Mutations in a minibinder against a Sen15 domain-containing protein

The target is the tRNA-splicing endonuclease subunit Sen15 domain-containing protein from Geotrichum candidum. Nothing here was measured in a laboratory: the structures and every effect on binding are a model's predictions.

Target sequence: MSDSATSSHELAQIVQHNLTHHHLWTGLRLETLALPADPSTSAPREYTLCTGVPRDQLHPDDAPVPEGAPRPREWILPVKTDQKWSIREWAEIFAAIEAVDHGDNDDSSNPSGSNLSRVIMASITNDGTVVYYFVNKGITKPRKN

Starting design, a 63-residue minibinder: SYDYYFDISEENGITRINLWDEYGEELLETDEFPLDKEKYKSAPVYDYDEDGEPVPVFSITAI

Predicted starting complex, target first:
């Protein structure tokens, strides 16, 4: 990862384009989340995520969607291949998503709700290929302080 | 405090998920699965409690 590399917002635009045009998702928008400052540097941290409604079932174990109902909204974190992530950062991302998703509390929300049990990691390679993974929510990390 | 890290790497055309301690040492006790080889295969991401016991905090699924 290079300090002069593509910004989080630019990565999110790549993912938005890929999901809209290659996977035919709907309702796509970008959201910028502010995370707690890095405890080691006190630097502010922001990430831009993509969120939207998939056209197709994403996992065979996902609950069936009634005919005519939209699929639940998903959240996508764009990352670069080789980017290291702390477990604490991912816990903070899940919490920030919950705050934004519930804080809107308006009728523009997907009537089937959002799948907050996971975040999709969109790994962007140097050639622009996007590879997707689920990061499934688990137990909150205990601290040893 | 102890922060564990993970990354995604590519080796020989296979995408892998790697777990690291805060000193940059790879955790040798994790099973490494090439996620690319088995669609919908999941690998846990562990943290460790005060007694050194692994606690799964996330899982990563290939899709």
């Amino acid at each position: 990862m290079s300090d002069s590399a593509t910004s989080s917002h630019e990565l999110a635009q790549i993912v938005q384009h890929n999901l809209t045009h290659h996977h035919l998702w709907t309702g796509l928008r970008l959201e910028t989340l502010a995370l707690p400052a890095d405890p080691s540097t006190s630097a502010p941290r922001e990430y831009t995520l993509c969120t939207g409604v998939p056209r197709d079932q994403l996992h065979p174990d996902d609950a069936p969607v009634p005919e005519g109902a939209p699929r639940p909204r998903e959240w996508i974190l764009p990352v670069k291949t080789d980017q290291k992530w702390s477990i604490r950062e991912w816990a903070e991302i899940f919490a920030a998503i919950e705050a934004v998703d519930h804080g809107d509390n308006d009728d523009s929300s997907n009537p089937s709700g959002s799948n907050l049990s996971r975040v999709i990691m969109a790994s962007i390679t140097n050639d622009g290929t996007v590879v997707y993974y689920f990061v499934n929510k688990g137990i909150t990390k205990p601290r040893k302080n | 405090s102890y922060d564990y890290y993970f990354d995604i790497s590519e080796e020989n055309g296979i995408t892998r998920i790697n777990l690291w301690d805060e000193y940059g040492e790879e955790l040798l006790e994790t099973d490494e699965f090439p996620l690319d080889k088995e669609k919908y295969k999941s690998a846990p991401v562990y943290d460790y409690d005060e007694d050194g016991e692994p606690v799964p905090v996330f899982s990563i699924t290939a899709i």

1. The first mutant combined T15I and S59T. In the starting design, the binder's Thr15, on strand 2, lay against the target's Tyr133. Ser59, on the binder's strand 5, paired backbone to backbone with the target's Asn136 and also hydrogen-bonded to that residue through its side chain. With both mutations in place, the modelled interface improved, and the mutant became the working design. Ile15 kept the contact with Tyr133. Thr59 extended the backbone pairing to Gly138, and its side chain now hydrogen-bonded to the backbone of Gly138 and Thr140. Those added hydrogen bonds may account for the gain, though the two mutations were not tested apart.

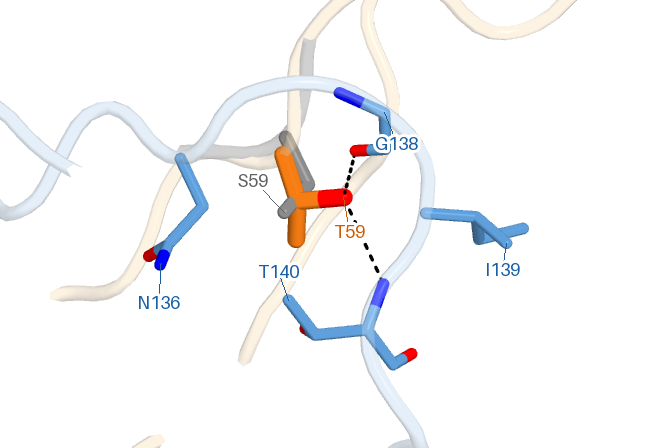
Close-up of S59T near the target's Asn136, Gly138, Ile139 and Thr140, with the old side chain in gray, the new one in orange and the target's residues in blue. Throughout, dashed lines are the polar contacts of just the one model drawn; the text follows the consensus of the predictions, so the two can differ.

2. Next came F6Q with A62Y. Phe6, on the binder's strand 1, set its ring against the target's Ile87 and Trp90 while its backbone paired with Trp85. Ala62, near the end of strand 5, touched the target's Tyr133. The model computed this pair to be strongly unfavorable, and the working design stayed as it was. Gln6 kept the backbone pairing but lost its side-chain contacts with Ile87 and Trp90. Tyr62 reached Val131 as well as Tyr133, while neighboring Ile60 lost Val135. A polar side chain probably suits the greasy surface at Ile87 and Trp90 poorly.

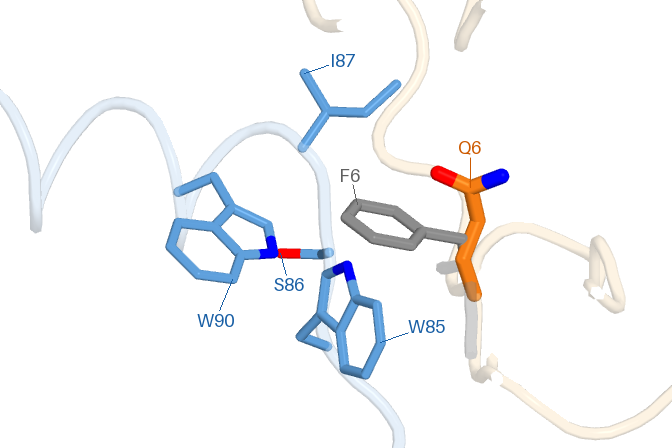
Close-up of F6Q near the target's Trp85, Ser86, Ile87 and Trp90.

3. T61S and I63E changed two residues at the binder's C-terminal end. Thr61 paired with the backbone of the target's Phe134 and touched its ring. Ile63, the last residue, paired with the backbone of Tyr132 and lay against Tyr132, Tyr133 and Phe134. By the model, this mutant was far less likely to bind, so the working design was kept. The model could not place the mutant reliably on the target, which leaves no new contacts to read. A likely contributor is the negative charge of Glu63, put where an oily side chain had met three aromatic residues.

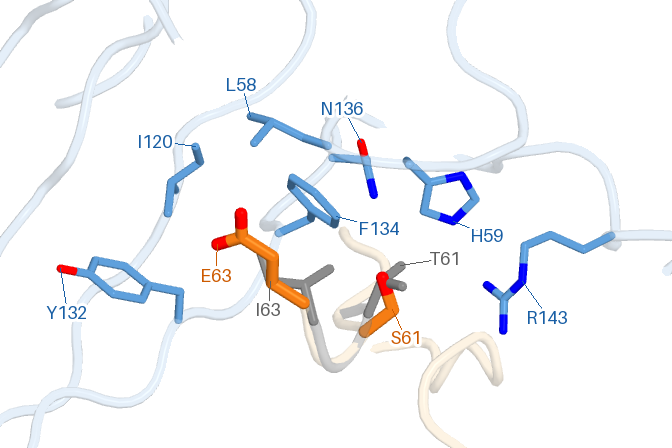
Close-up of I63E and T61S near the target's His59, Tyr132, Phe134 and Asn136.

4. Y46P was paired with A62W. Tyr46, on the binder's strand 4, only grazed the target's Ile87, and Ala62 rested on Tyr133. The modelled interface deteriorated severely, and neither mutation was carried forward. Yet the contacts changed little: Pro46 still grazed Ile87, Trp62 still met Tyr133, and Phe6 and Phe58 even picked up Trp85 and Lys137. The contacts therefore do not explain the result. Proline often disrupts strands, and tryptophan is far bulkier than alanine, so either mutation could be at fault.

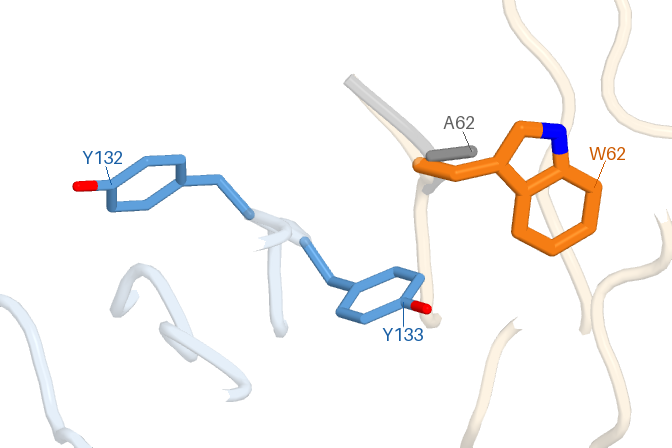
Close-up of A62W near the target's Tyr132 and Tyr133.

5. This mutant carried D7E and F58S. Asp7, on strand 1, lay along the target's Lys84, with the like-charged Asp82 close by. Phe58, on strand 5, filled a hydrophobic patch made by the target's Ile87, Trp90, Phe94 and Val135. Binding was predicted to be far less likely, and the working design did not change. No dependable placement came out of the model, so the new contacts are unknown. Serine is small and polar and cannot fill the space of a phenyl ring, which may be why the complex was lost, although D7E changed at the same time.

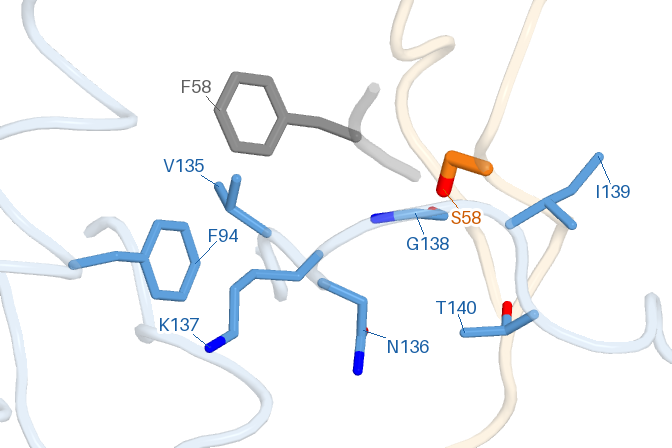
Close-up of F58S, laid onto the earlier design's pose, near the target's Phe94, Val135, Lys137 and Gly138.

6. I60V and T61R altered neighbors on strand 5. Ile60 touched the target's Tyr133 and Val135, while Thr61 paired with the backbone of Phe134 and contacted its side chain. The pair was computed to be highly unfavorable, leaving the working design in place. Val60 made only slight contact with Tyr133, Phe134 and Val135. Arg61 kept the pairing with Phe134 and gained a hydrogen bond to His59. That new bond evidently did not make up for the rest; the shorter valine probably gave up some hydrophobic contact.

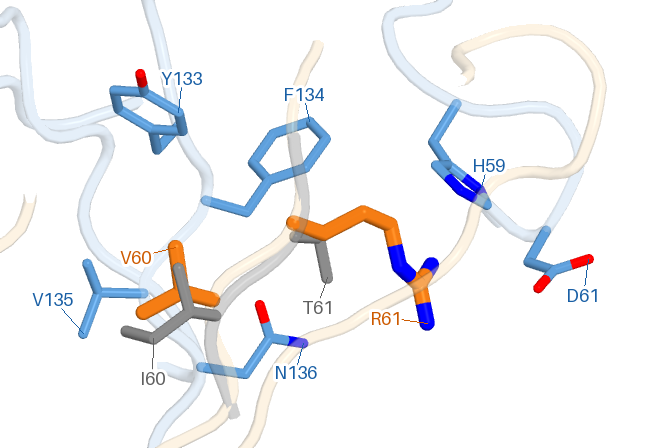
Close-up of T61R and I60V near the target's His59, Tyr133, Phe134 and Val135.

7. E10F and G24L came together. Glu10, on strand 1, brushed the target's Tyr133, and Gly24, in a loop, made a hydrogen bond to Lys84 through its backbone. The modelled interface deteriorated, and the working design went on unaltered. Phe10 did gain contact with Val131 and Tyr133, but Leu24 had no lasting contact with the target. Losing the bond to Lys84 may have cost more than the added ring gave, perhaps because leucine's side chain is bulky where glycine has none.

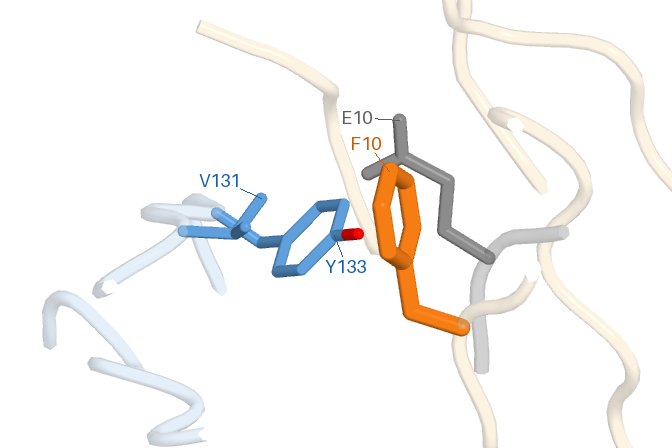
Close-up of E10F near the target's Val131 and Tyr133.

8. Here the mutations were Y40H and V57P. Tyr40, in a loop, lay against the target's His59, Pro60 and Arg143. Val57, on strand 5, touched Ile87 and paired with the backbone of Gly138. This mutant was far less likely to bind, by the model, and was set aside. His40 lost Arg143 but held His59 and Pro60, and Pro57 was still modelled with both of its contacts. Other residues even gained some, including a hydrogen bond from Thr61 to Asn136. The contact list does not account for so large a drop; proline's poor fit within strands is one possible reason.

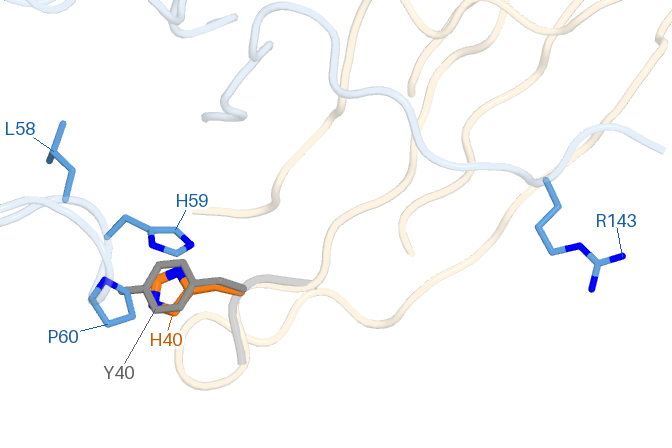
Close-up of Y40H near the target's Leu58, His59, Pro60 and Arg143.

9. I60L and A62Q both fell on strand 5, where Ile60 contacted the target's Tyr133 and Val135 and Ala62 contacted Tyr133. The result was computed to be unfavorable, and the working design was retained. Leu60 spread into slight contacts with Met121, Tyr133, Phe134 and Val135, and Gln62 stayed on Tyr133. Elsewhere, Gly24 lost its hydrogen bond to Lys84 and Val45 lost Ile87. Leucine is as hydrophobic as isoleucine but differently branched, so shape may matter at position 60, though A62Q could equally be to blame.

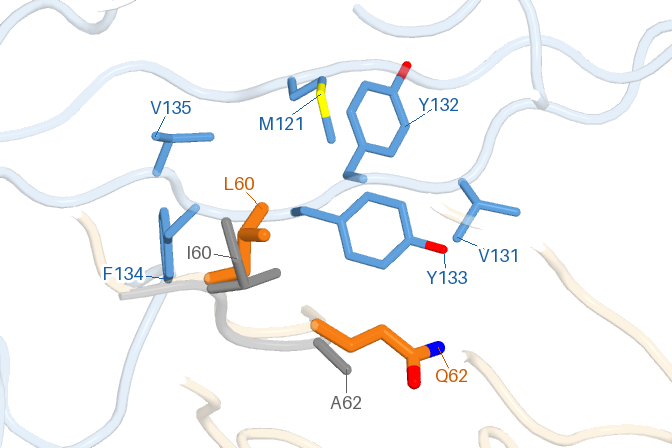
Close-up of I60L and A62Q near the target's Met121, Tyr133, Phe134 and Val135.

10. D47E was combined with F58S. Asp47, on strand 4, touched the target's Ile87, and Phe58 sat among Ile87, Trp90, Phe94 and Val135. Predicted binding fell steeply, so the working design remained. As with the earlier mutant carrying F58S, the model gave no trustworthy placement. The partner mutation was different this time, which strengthens the suspicion that losing the ring at position 58 is costly, without proving it.

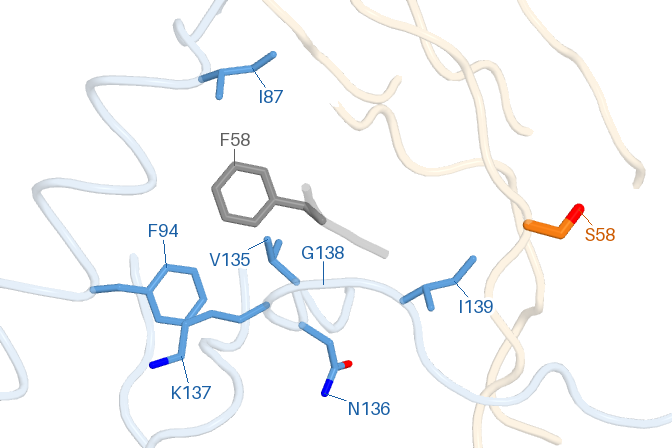
Close-up of F58S, laid onto the earlier design's pose, near the target's Ile87, Phe94, Val135 and Gly138.

11. F6L and D7E were adjacent changes on strand 1. Phe6 held the target's Ile87 and Trp90 and paired with the backbone of Trp85; Asp7 lay along Lys84, close to Asp82. The modelled interface became much worse, and neither mutation was kept. Leu6 preserved the backbone pairing but not the contacts with Ile87 and Trp90. Glu7 still met Lys84 but now also pressed against Asp82. Leucine is smaller than phenylalanine and has no ring, while Glu7 brought like charges together; either could have contributed.

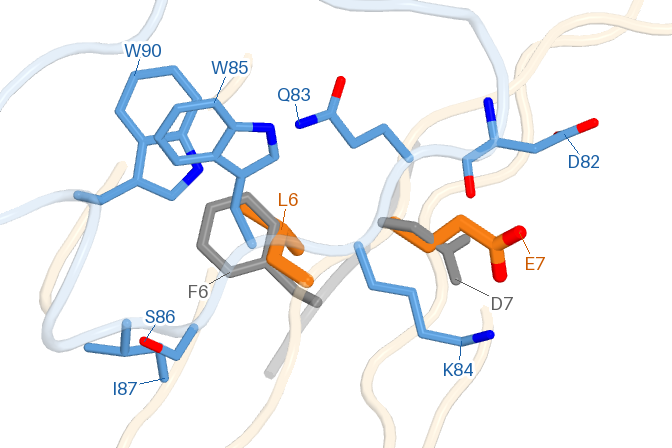
Close-up of F6L and D7E near the target's Asp82, Lys84, Ile87 and Trp90.

12. Y40S and I63V trimmed two side chains. Tyr40 touched the target's His59, Pro60 and Arg143, and Ile63 paired with Tyr132 while resting on Tyr132, Tyr133 and Phe134. Binding was less likely, by the model, and the working design stood. Ser40 kept only His59, whereas Val63 preserved all of Ile63's contacts. Gly24 also lost its hydrogen bond to Lys84. The smaller, polar serine probably gave up useful contact area, but the pair does not show how much I63V mattered.

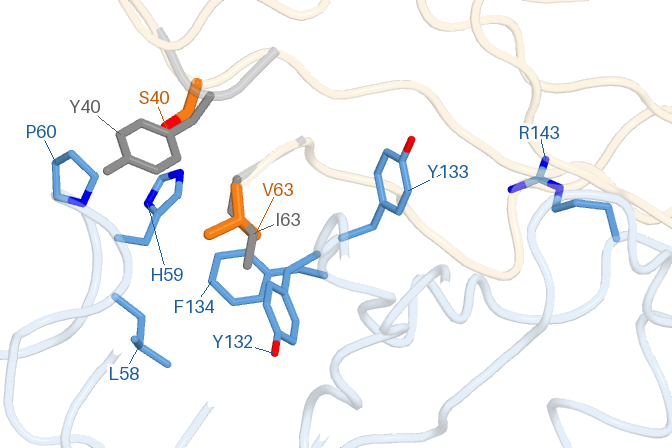
Close-up of I63V and Y40S near the target's His59, Pro60, Tyr132 and Phe134.

13. W20Y and F58Y each exchanged one aromatic residue for another. Trp20, on strand 2, lay on the target's Lys84, and Phe58 occupied the patch formed by Ile87, Trp90, Phe94 and Val135. The model computed the pair to be favorable, and this mutant became the working design. Tyr20 stayed on Lys84. Tyr58 kept every one of Phe58's contacts, and its side chain added hydrogen bonds to the backbone of Ile87 and Ala91. A ring carrying a polar hydroxyl appears to suit this site, though W20Y may have helped too.

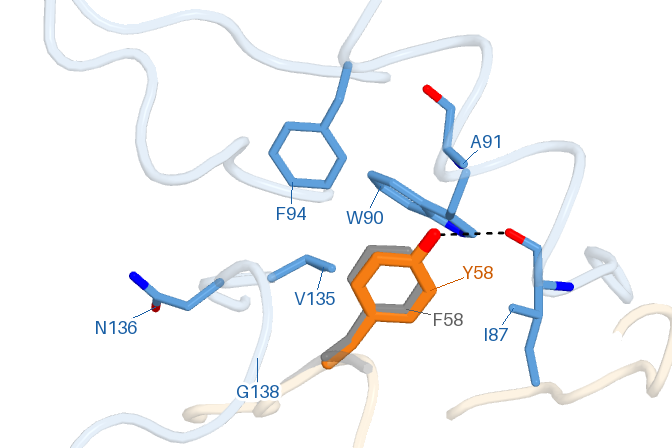
Close-up of F58Y near the target's Ile87, Trp90, Ala91 and Phe94.

14. Y58F and T59S returned two positions to their starting residues. In the working design, Tyr58 combined its ring contacts with hydrogen bonds to the backbone of the target's Ile87 and Ala91. Thr59 paired with Asn136 and Gly138, and its side chain bonded to the backbone of Gly138 and Thr140. The modelled interface deteriorated sharply, and the working design kept both Tyr58 and Thr59. Phe58 still filled the patch but lost the two hydrogen bonds. Ser59 kept the backbone pairing and bonded to Thr140, but no longer to the backbone of Gly138. Fewer polar contacts are the probable cause.

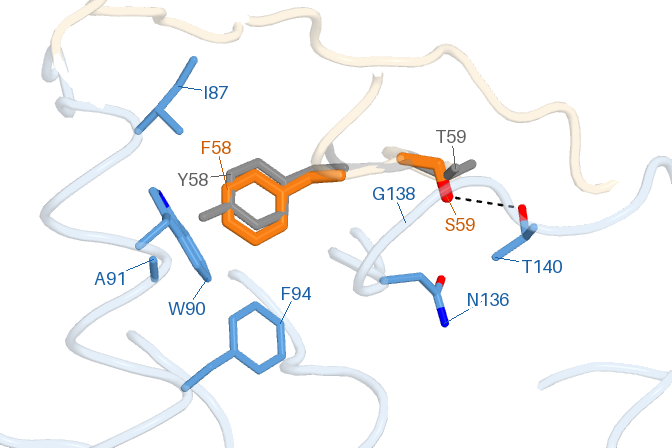
Close-up of Y58F and T59S near the target's Ile87, Ala91, Gly138 and Thr140.

15. Y5L and Y40L replaced two tyrosines with leucine. Tyr5, on strand 1, touched the target's Lys84, Trp85 and Ser86, and Tyr40 touched His59 and Pro60. The mutant was more likely to bind, by the model, and it became the working design. Leu5 held on to Trp85 and Ser86, and Leu40 to both His59 and Pro60. Asp3 gained a hydrogen bond to Ser86, while Gly24 lost one to Lys84 and Thr59 lost one to Thr140. Leucine's hydrophobic side chain seems sufficient at these spots, but the contacts do not clearly explain the gain.

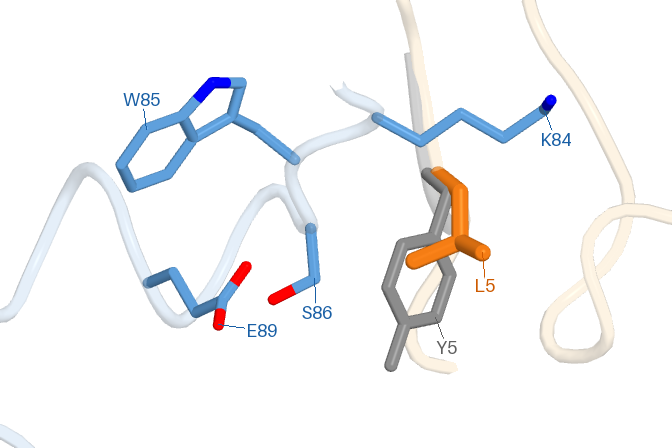
Close-up of Y5L near the target's Lys84, Trp85, Ser86 and Glu89.

16. The next pair was D7N and I60L. Asp7 lay along the target's Lys84, and Ile60 touched Tyr133 and Val135. Together they were computed to be very unfavorable, and the working design was unchanged. Asn7 gained a hydrogen bond to the backbone of Asp82 and stayed near Lys84, while Leu60 kept Val135 but lost Tyr133. Asparagine has no negative charge to offer the positive lysine, which may outweigh the new bond; the lost contact at Tyr133 may also have counted.

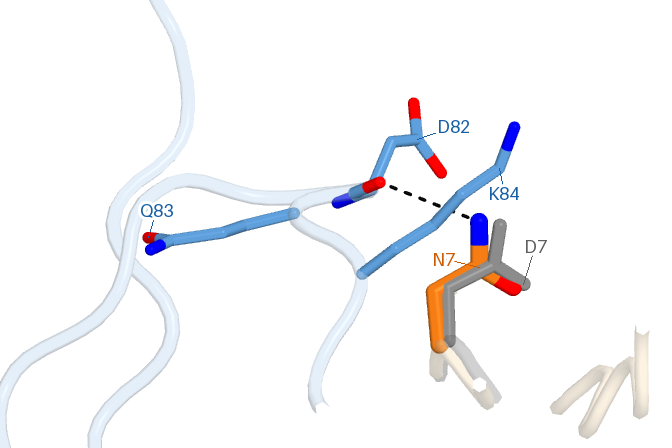
Close-up of D7N near the target's Asp82, Gln83 and Lys84.

17. S42D and D47K both changed charge on strand 4. Ser42 had no steady contact with the target, and Asp47 touched Ile87. Predicted binding dropped heavily, and the working design was left alone. Asp42 still found no steady partner, and Lys47 only skimmed Ile87. Such small changes in contact do not explain the size of the loss. The target's Arg88 is next to Ile87 in sequence, so repulsion from a positive Lys47 is possible, but it is only a guess.

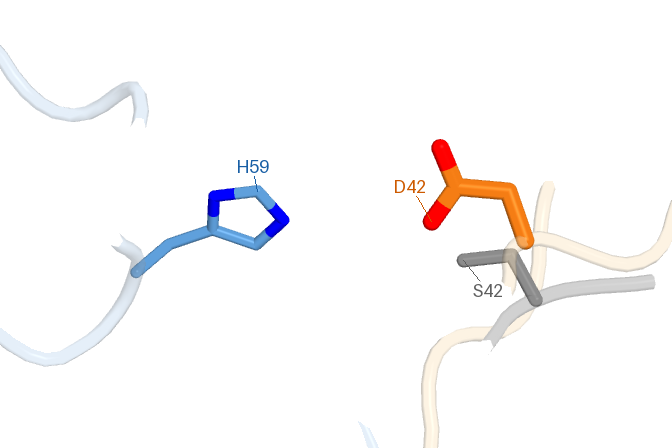
Close-up of S42D near the target's His59.

18. D3S and F6Y came next. Asp3, in the loop leading into strand 1, formed a salt bridge with the target's Arg88 and hydrogen bonds to Ser86 and to the backbone of Arg88. Phe6 lay against Trp85, Ile87 and Trp90. The modelled interface was badly weakened, and both original residues stayed. Ser3 made no steady contact at all, and Tyr6 lost Trp90. Tyr4 also lost its backbone pairing with Ile87. The missing negative charge opposite Arg88 is a plausible cause, alongside the reduced contact at position 6.

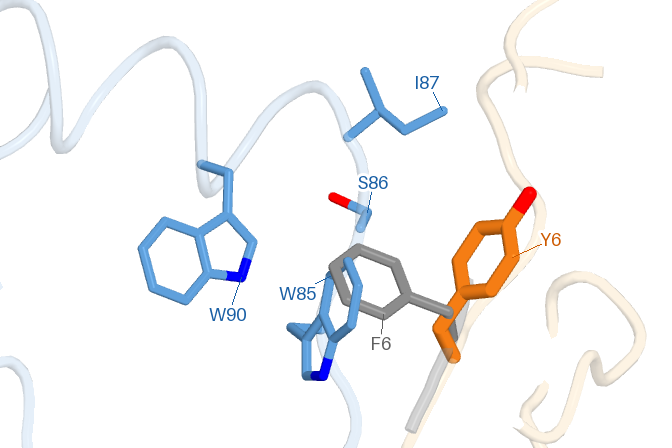
Close-up of F6Y near the target's Trp85, Ser86, Ile87 and Trp90.

19. This mutant joined D3W and I63M. Asp3 held Arg88 and Ser86 as before, and Ile63 paired with the target's Tyr132 while touching Tyr132 and Phe134. The pair was computed to be unfavorable, and the working design stood. Trp3 lay on Pro39 and Arg88, and Met63 kept its pairing and added Tyr133. Tyr2 also gained contact with Arg88. More surface was touched, yet the salt bridge was gone, and an uncharged ring probably could not replace it.

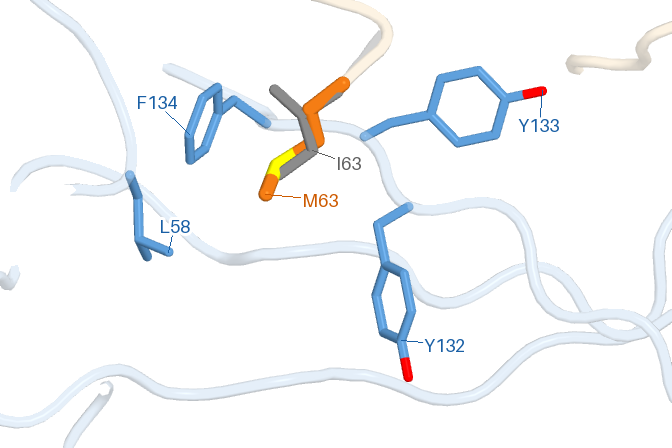
Close-up of I63M near the target's Leu58, Tyr132, Tyr133 and Phe134.

The best design overall was the working design from mutant 15, which carries T15I, S59T, W20Y, F58Y, Y5L and Y40L. Its modelled interface is far better than that of the starting design.

Final design: SYDYLFDISEENGIIRINLYDEYGEELLETDEFPLDKEKLKSAPVYDYDEDGEPVPVYTITAI

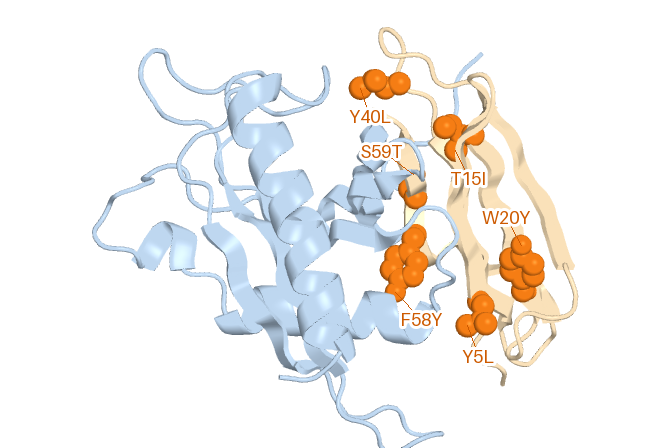
The whole final complex, with the target in pale blue, the binder in pale orange and the side chains that differ from the start shown as orange spheres.

What this target wants from a binder, according to the predictions, is a well-filled hydrophobic patch framed by specific polar contacts. Every mutant changed two residues, so each lesson about a single position remains tentative.

The patch around the target's Ile87 and Trp90 favors aromatic side chains at binder positions 6 and 58. Position 6 favors phenylalanine: glutamine, leucine and tyrosine all appeared in much weaker mutants. Position 58 favors tyrosine, which fills the patch and bonds to the helix backbone; serine there coincided with the loss of any reliable placement.

Along the target's strand from Tyr132 to Gly138, the binder's last strand favors threonine at 59 and 61, isoleucine at 60 and 63, and small alanine at 62. Valine or leucine at 60, larger side chains at 62, and glutamate, valine or methionine at 63 all came in losing pairs.

Charge matters at the edges. Aspartate at 3 suits Arg88, and aspartate at 7 suits Lys84, where neither glutamate nor asparagine was part of an improvement. Aspartate at 47 is also best kept, though the contacts do not say why. Leucine at 5 and 40, isoleucine at 15 and tyrosine at 20 are compatible with the best interface.

The predictions advise against polar or undersized residues in the hydrophobic patch, proline in the strands at 46 or 57, and trading the salt bridge at Arg88 for extra surface contact.